Reshaping a nanobody against a Legionella winged helix-turn-helix protein

The starting design is a nanobody that takes up no reliably predicted position on its target, a winged helix-turn-helix domain-containing protein from Legionella. Every structure and outcome here is a computed prediction, and none comes from an assay.

Target sequence: MKKKNSPDSLGNPPKNSQGYSNLKPNQRARILKAFKINPRLSTFTLRKMGIVSPAPRIGELREFHEIDTEWTDEADENGVMHHIALYVYYGKKSDLEGN

Starting nanobody: EVQLLESGGGLVQPGGSLRLSCAASGRTSGLRSMAWFRQAPGKERELVSEIVRPGAIAYADSVKGRFTISRDNSKNTLYLQMNSLKPEDTAVYYCNAREFIGGTLVDYWGQGTLVTVSS

Predicted starting complex, target first:
Amino acid sequence: MKKKNSPDSLGNPPKNSQGYSNLKPNQRARILKAFKINPRLSTFTLRKMGIVSPAPRIGELREFHEIDTEWTDEADENGVMHHIALYVYYGKKSDLEGN
Amino acid sequence: EVQLLESGGGLVQPGGSLRLSCAASGRTSGLRSMAWFRQAPGKERELVSEIVRPGAIAYADSVKGRFTISRDNSKNTLYLQMNSLKPEDTAVYYCNAREFIGGTLVDYWGQGTLVTVSS
């Protein structure tokens, strides 16, 4: 009998629980999934998604993805305006550059 | 080379609606995004809304819930449905398309269509 990935068997946590799996590869995957819905994600938006350090994660994604940085003004939770990064997603590099 | 031609601008009363169209022609298969920008007199050009391949959509906060961007791939035409128009929406609206050439982001612009919302 094959075990299932379930919290009810042997006490293992669910593999897809975001509260338990905030490793860098999972953070990068969450960013890419969010870009498919909204191609413009600010530093504040990424932090609200649980991406504690957005800039390094974006830098890692740029190896294989076309991501531009623009600047935007956004208020924090206290209403204070900040001039912060806005990341703009344009898709994967590989099919455009070389075959 | 991509050519963009806007239409649908005009004079409208506050609360009214307009639909802008942008016909794209030329080598459009490489485009990564299409968008609407606007520029009011004395102001910098600003993003209004954008569709990025494969279909993600962004809106400026000032137009969310009032404007809807869409694309008809069979006609290579981008649309902007503008509802509940306000005087501050008065601007020249530009169609934009973008692609990467040699790792560099390249913009294509239309000539613009004027939208006037008179109080």

Residues are numbered sequentially along each chain, not by an antibody scheme. Each step makes substitutions in the best design so far and is compared with it. CDR1, CDR2 and CDR3 are the nanobody's binding loops.

Problem: What happens with V52→M/R98→L/G103→H, which alters CDR2 and CDR3?

Solution: The modelled interaction gets weaker, so the starting design stays. Neither version settles on the target, leaving no dependable contacts to explain the loss, and the three effects cannot be separated.

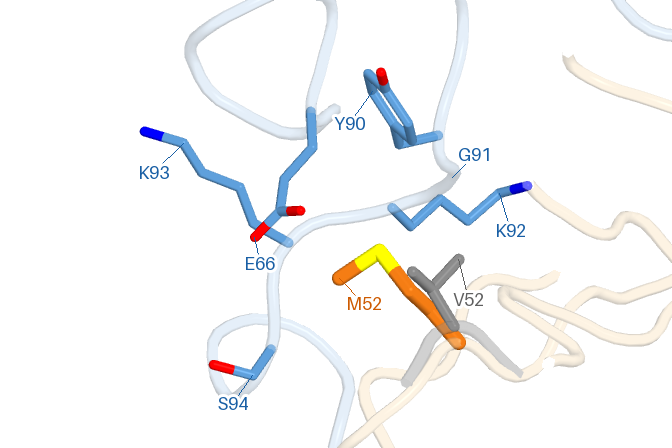
V52→M near target E66 and Y90, with the old binder laid onto the new pose; close-ups show the old side chain gray, the new one orange and target residues blue. Only one of the repeated predictions is pictured each time, with dashes for its possible hydrogen bonds; a bond that most other predictions lack is treated as absent in the text.

Problem: How does E50→S in CDR2 fare?

Solution: It weakens the modelled interaction and is dropped. Serine is shorter than glutamate and uncharged, but with the placement still uncertain, no particular contact can be blamed.

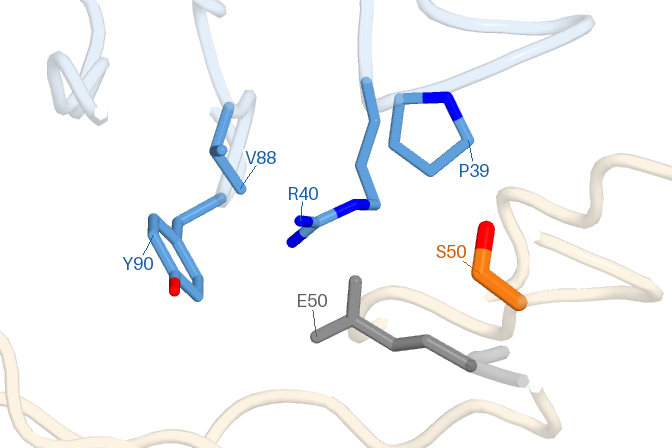
E50→S with target P39, R40, V88 and Y90.

Problem: What about E50→A at the same position?

Solution: Again the modelled interaction is weaker, and E50 stays. Both short replacements lose, which may mean that length matters here, though there is no settled complex to confirm it.

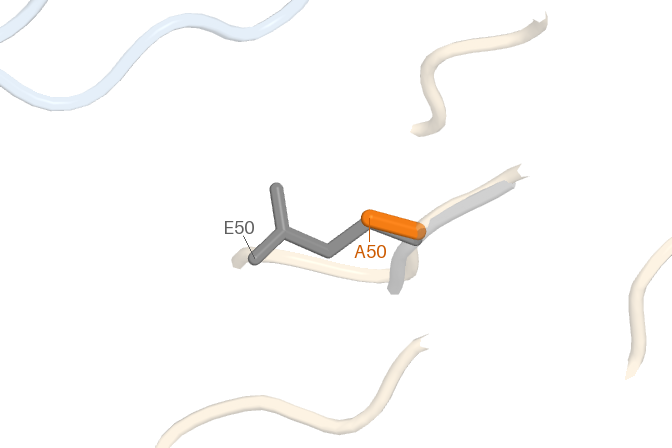
E50→A, with the old binder laid onto the new pose and no target residue close enough to draw.

Problem: What does R98→L in CDR3 do alone?

Solution: The modelled interaction weakens, and the substitution is discarded. Leucine replaces a long, positive side chain with a hydrophobic one, but the nanobody remains unplaced, so contacts offer no explanation.

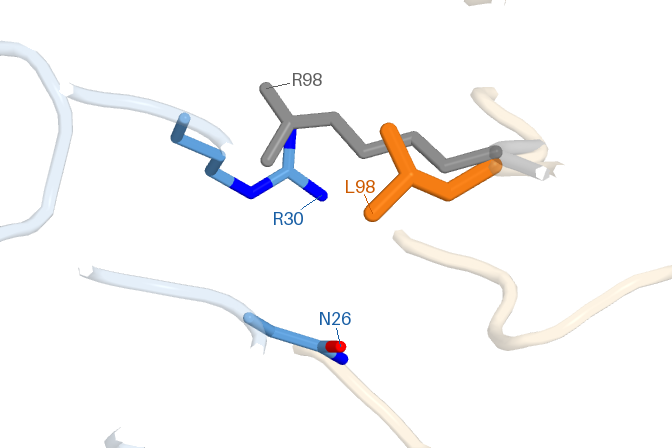
R98→L near target N26 and R30, with the old binder laid onto the new pose.

Problem: What follows from P54→I in CDR2?

Solution: The modelled interaction gets much stronger, and this becomes the best design so far. The nanobody now has a definite position, with I54 resting against the target's K36, in a helix, and Y89, in a strand. Isoleucine plausibly suits the aromatic ring and the hydrocarbon stem of the lysine. Removing proline's backbone constraint may also help the loop fit.

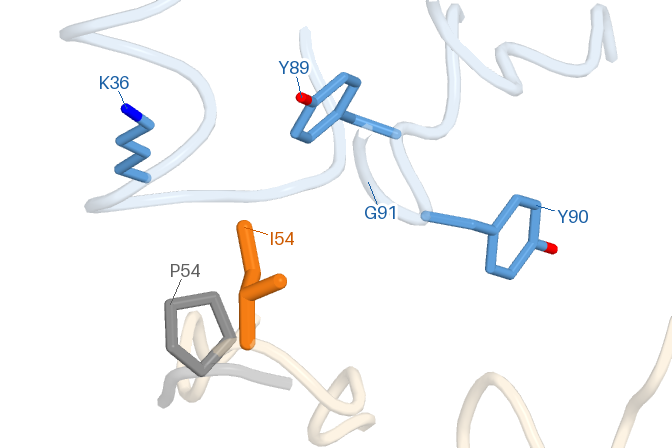
P54→I with target K36, Y89, Y90 and G91.

Problem: What is the effect of A56→R, also in CDR2?

Solution: A much weaker modelled interaction results, so A56 stays. The alanine lies against target K36 and P39, whereas with arginine the complex loses its defined arrangement. A bulky, positive side chain probably fits poorly in this close space beside a lysine.

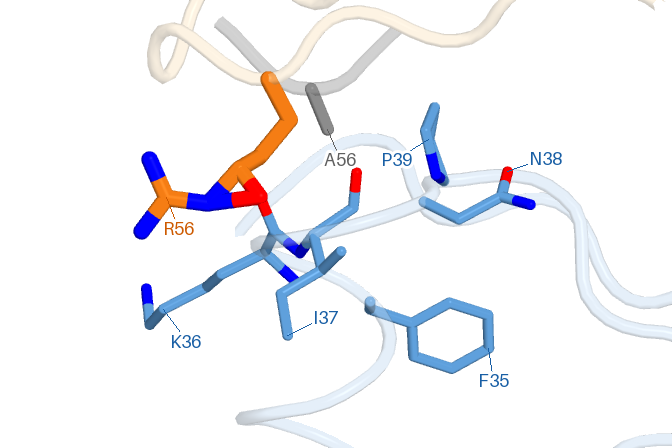
A56→R with target residues F35 through P39.

Problem: How does F100→M in CDR3 compare?

Solution: The modelled interaction is about the same, and F100 stays. Phenylalanine touches target E66 and Y90, while methionine keeps only E66. The nanobody's R32 meanwhile gains close contact with E66, perhaps offsetting the loss.

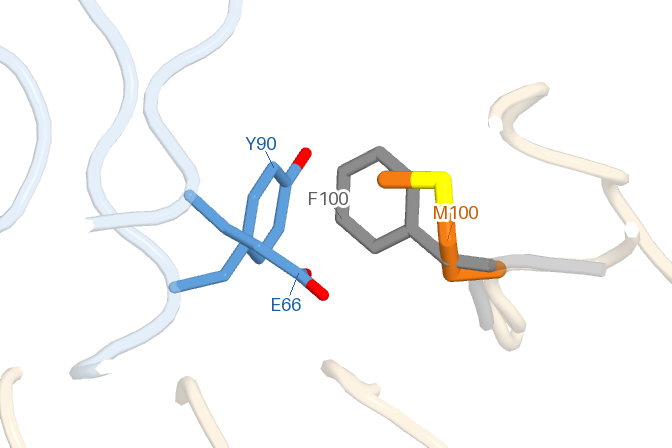
F100→M with target E66 and Y90.

Problem: What comes of I54→V in CDR2?

Solution: The modelled interaction gets weaker, and I54 is retained. Valine, one carbon smaller, only grazes target Y89, Y90 and G91, where isoleucine sits firmly against K36 and Y89. Hydrophobic character apparently needs enough reach to go with it.

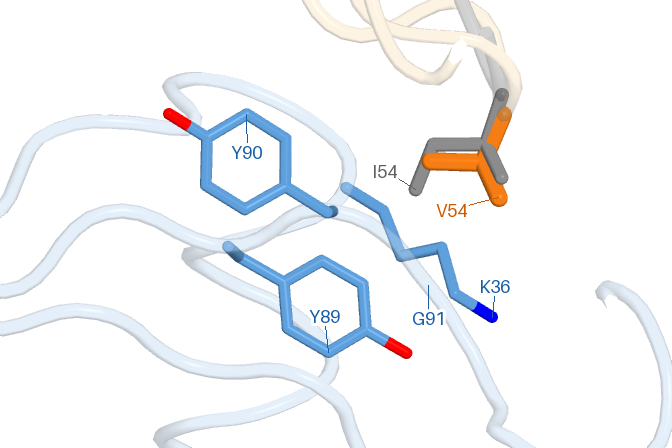
I54→V with target K36, Y89, Y90 and G91.

Problem: What does S33→T/V52→A/R98→Y, spanning all three loops, produce?

Solution: The modelled interaction becomes far weaker, and the set is dropped. Beforehand, S33 touches target Y90 and V52 touches P39. R98 forms a salt bridge with target E70 and a hydrogen bond to Y90, despite lying near the like-charged R40. Afterwards the nanobody has no reliable placement, and any of the three substitutions could contribute.

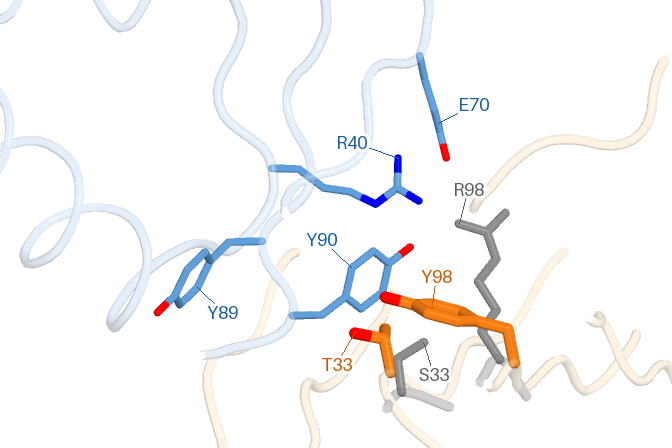
R98→Y and S33→T near target R40, E70, Y89 and Y90, with the variant laid onto the earlier pose.

Problem: And R32→Y/A56→W/R98→M, again one in each loop?

Solution: This greatly weakens the modelled interaction and is not kept. R32 had paired with target E66, lain against Y90 and L96, and hydrogen-bonded to the L96 backbone. The variant gives up the charges facing E66 and E70 and puts a large ring beside K36 and P39. Its position becomes uncertain, with no single cause isolated.

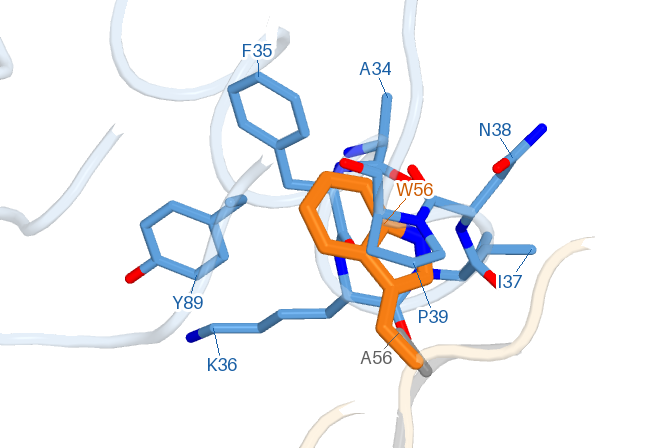
A56→W near target K36, P39 and Y89, with the variant laid onto the earlier pose.

Problem: What does R53→V in CDR2 bring?

Solution: The modelled interaction gets stronger, and V53 is carried forward. Arginine only brushes target L96, and valine lightly touches both L96 and Y90. Elsewhere, the nanobody's R32 gains close contact with E66 while F100 leaves Y90. A compact hydrophobic residue may suit this edge better, although such faint contacts explain little.

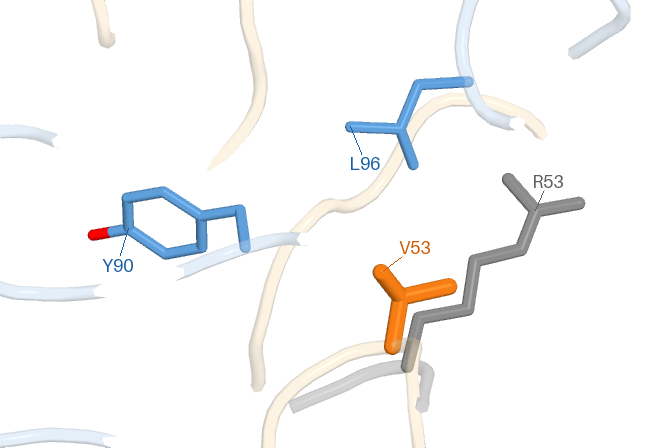
R53→V with target Y90 and L96.

Problem: With V53 in place, how does F100→M fare?

Solution: This time the modelled interaction strengthens, and M100 joins the best design so far. Both side chains lie against target E66, so the contacts do not account for the gain. One possibility is that phenylalanine, having already left Y90, now costs less to replace. A substitution's value can depend on the rest of the design.

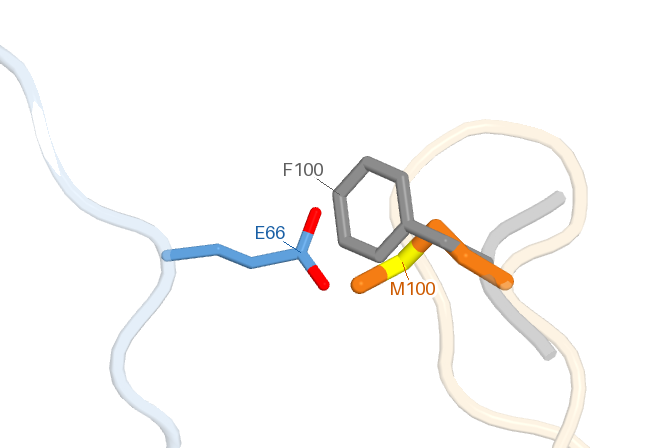
F100→M with target E66.

Problem: What happens with G30→S in CDR1?

Solution: The modelled interaction is essentially unchanged, so G30 stays. Glycine has no lasting contact with the target, and serine merely skims N99 at the end of the target chain. The position appears peripheral.

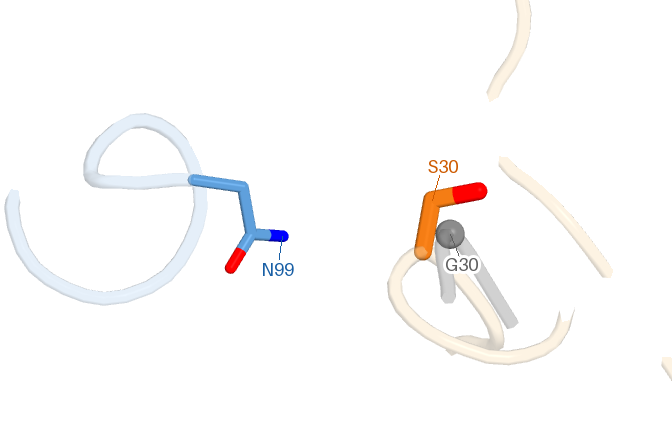
G30→S with target N99.

Problem: What is the result of R98→A in CDR3?

Solution: The modelled interaction gets much weaker, and R98 stays. Alanine can supply neither the salt bridge to target E70 nor the hydrogen bond to Y90, and the nanobody no longer holds a defined position. Those bonds evidently outweigh any repulsion from target R40.

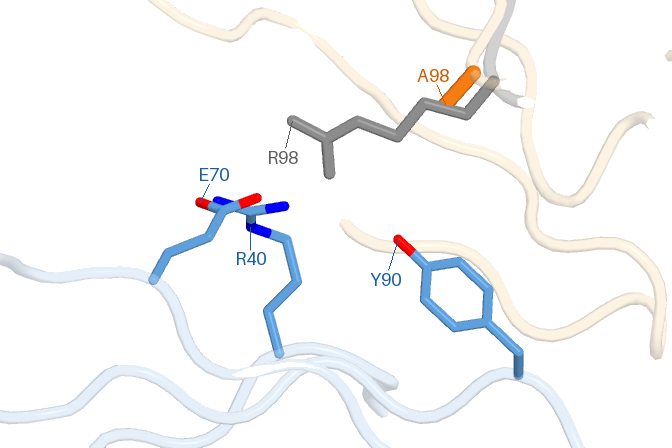
R98→A with target R40, E70 and Y90.

Problem: How about R98→H?

Solution: It too leaves the modelled interaction far weaker and is discarded. Histidine keeps a hydrogen bond to target Y90 but, being shorter and mostly uncharged, forms no salt bridge with E70. That points to the charge pair as a major part of arginine's contribution.

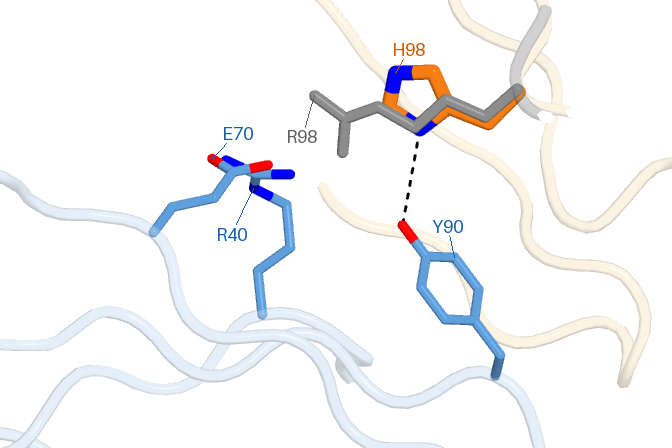
R98→H with target R40, E70 and Y90.

Problem: What does I54→P, restoring the original CDR2 residue, do now?

Solution: The modelled interaction weakens sharply, so I54 stays. Proline loses the contact with target Y89 and finds no steady replacement. CDR1 rearranges too: R32 gives up its close fit against E66 and L96 and hydrogen-bonds to the backbone of target Y90 and K92, while S33 meets Y90. These new contacts do not compensate.

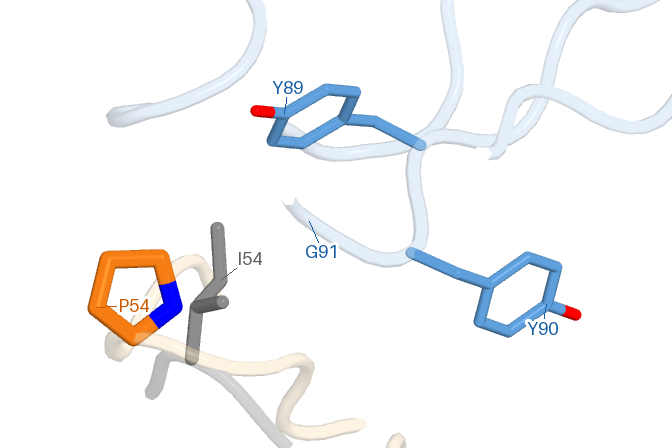
I54→P with target Y89, Y90 and G91.

Problem: What follows from E50→Q/G102→R/T104→I, in CDR2 and CDR3?

Solution: The modelled interaction gets stronger, and all three are carried forward. E50's salt bridge with target R40 gives way to a hydrogen bond and close contact from Q50. Glutamine keeps the length that serine and alanine lacked. Positions 102 and 104 make no lasting target contact before or after, but could affect loop shape, so Q50 cannot take sole credit.

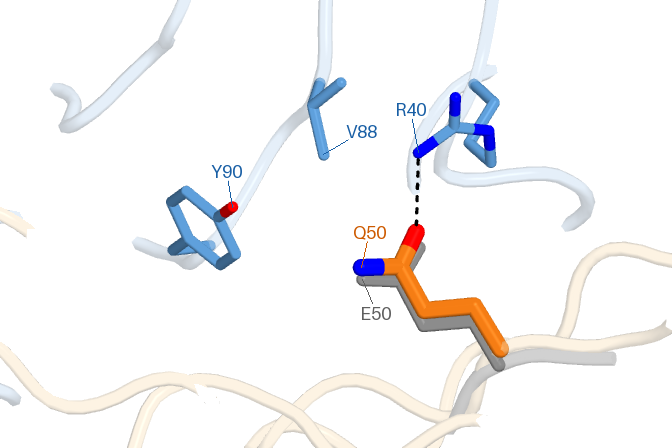
E50→Q with target R40, V88 and Y90.

Problem: What is the effect of R32→K/A56→Q/R98→K across the three loops?

Solution: The modelled interaction is much weaker, and none is kept. K32 still touches target Y90 but loses L96 and the E66 salt bridge. K98 only grazes E70 and Y90. Q56 keeps its neighbours K36 and P39 and adds a hydrogen bond to the K36 backbone, while I54 gains contact with Y90 and G91. The lost salt bridges suggest that lysine lacks arginine's reach and bonding geometry, though the substitutions are not separated.

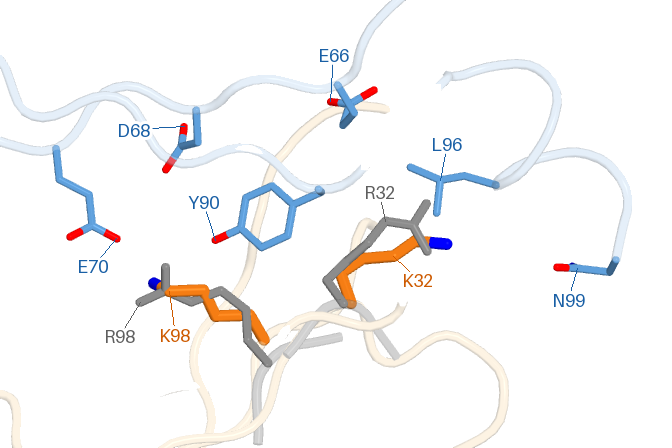
R32→K and R98→K with target E66, D68, E70, Y90, L96 and N99.

The best design overall carries E50→Q/R53→V/P54→I/F100→M/G102→R/T104→I. Its modelled interaction is much stronger than the starting design's, and its interface is predicted with confidence.

Final nanobody: EVQLLESGGGLVQPGGSLRLSCAASGRTSGLRSMAWFRQAPGKERELVSQIVVIGAIAYADSVKGRFTISRDNSKNTLYLQMNSLKPEDTAVYYCNAREMIRGILVDYWGQGTLVTVSS

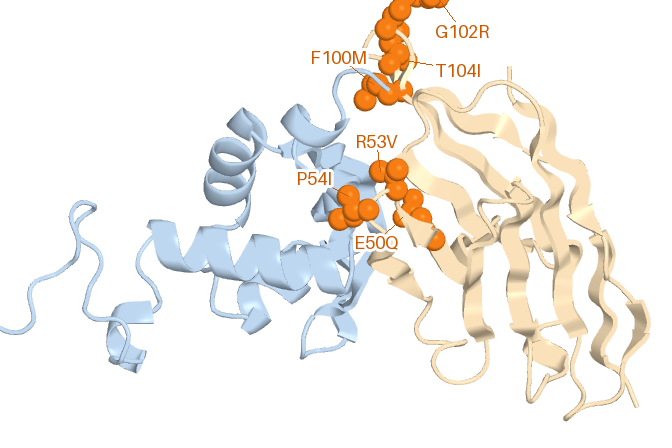
The final complex, with the target pale blue, the nanobody pale orange and side chains that differ from the start as orange spheres.

What does this target want from a binder? The predictions favor arginines facing its acidic strand residues: nanobody R98 pairs with E70 and R32 with E66, and both also meet target Y90. The evidence is firmer for R98, since R32 is only replaced in combinations. Nearby, nanobody M100 lies against E66, and L105 against D68 and Y90.

In CDR2, the predictions favor a hydrophobic side chain at 54 long enough to rest on target Y89, with isoleucine the best tried, and a compact valine at 53. Nanobody V52, A56 and A58 gather around target P39, and alanine at 56 fares better than arginine. Target R40 is met by framework L47, A58 and a long polar side chain at 50, where glutamine belongs to the best combination.

The predictions argue against proline or valine at 54, serine or alanine at 50, bulk at 56, and any replacement of R98 that gives up its salt bridge to E70.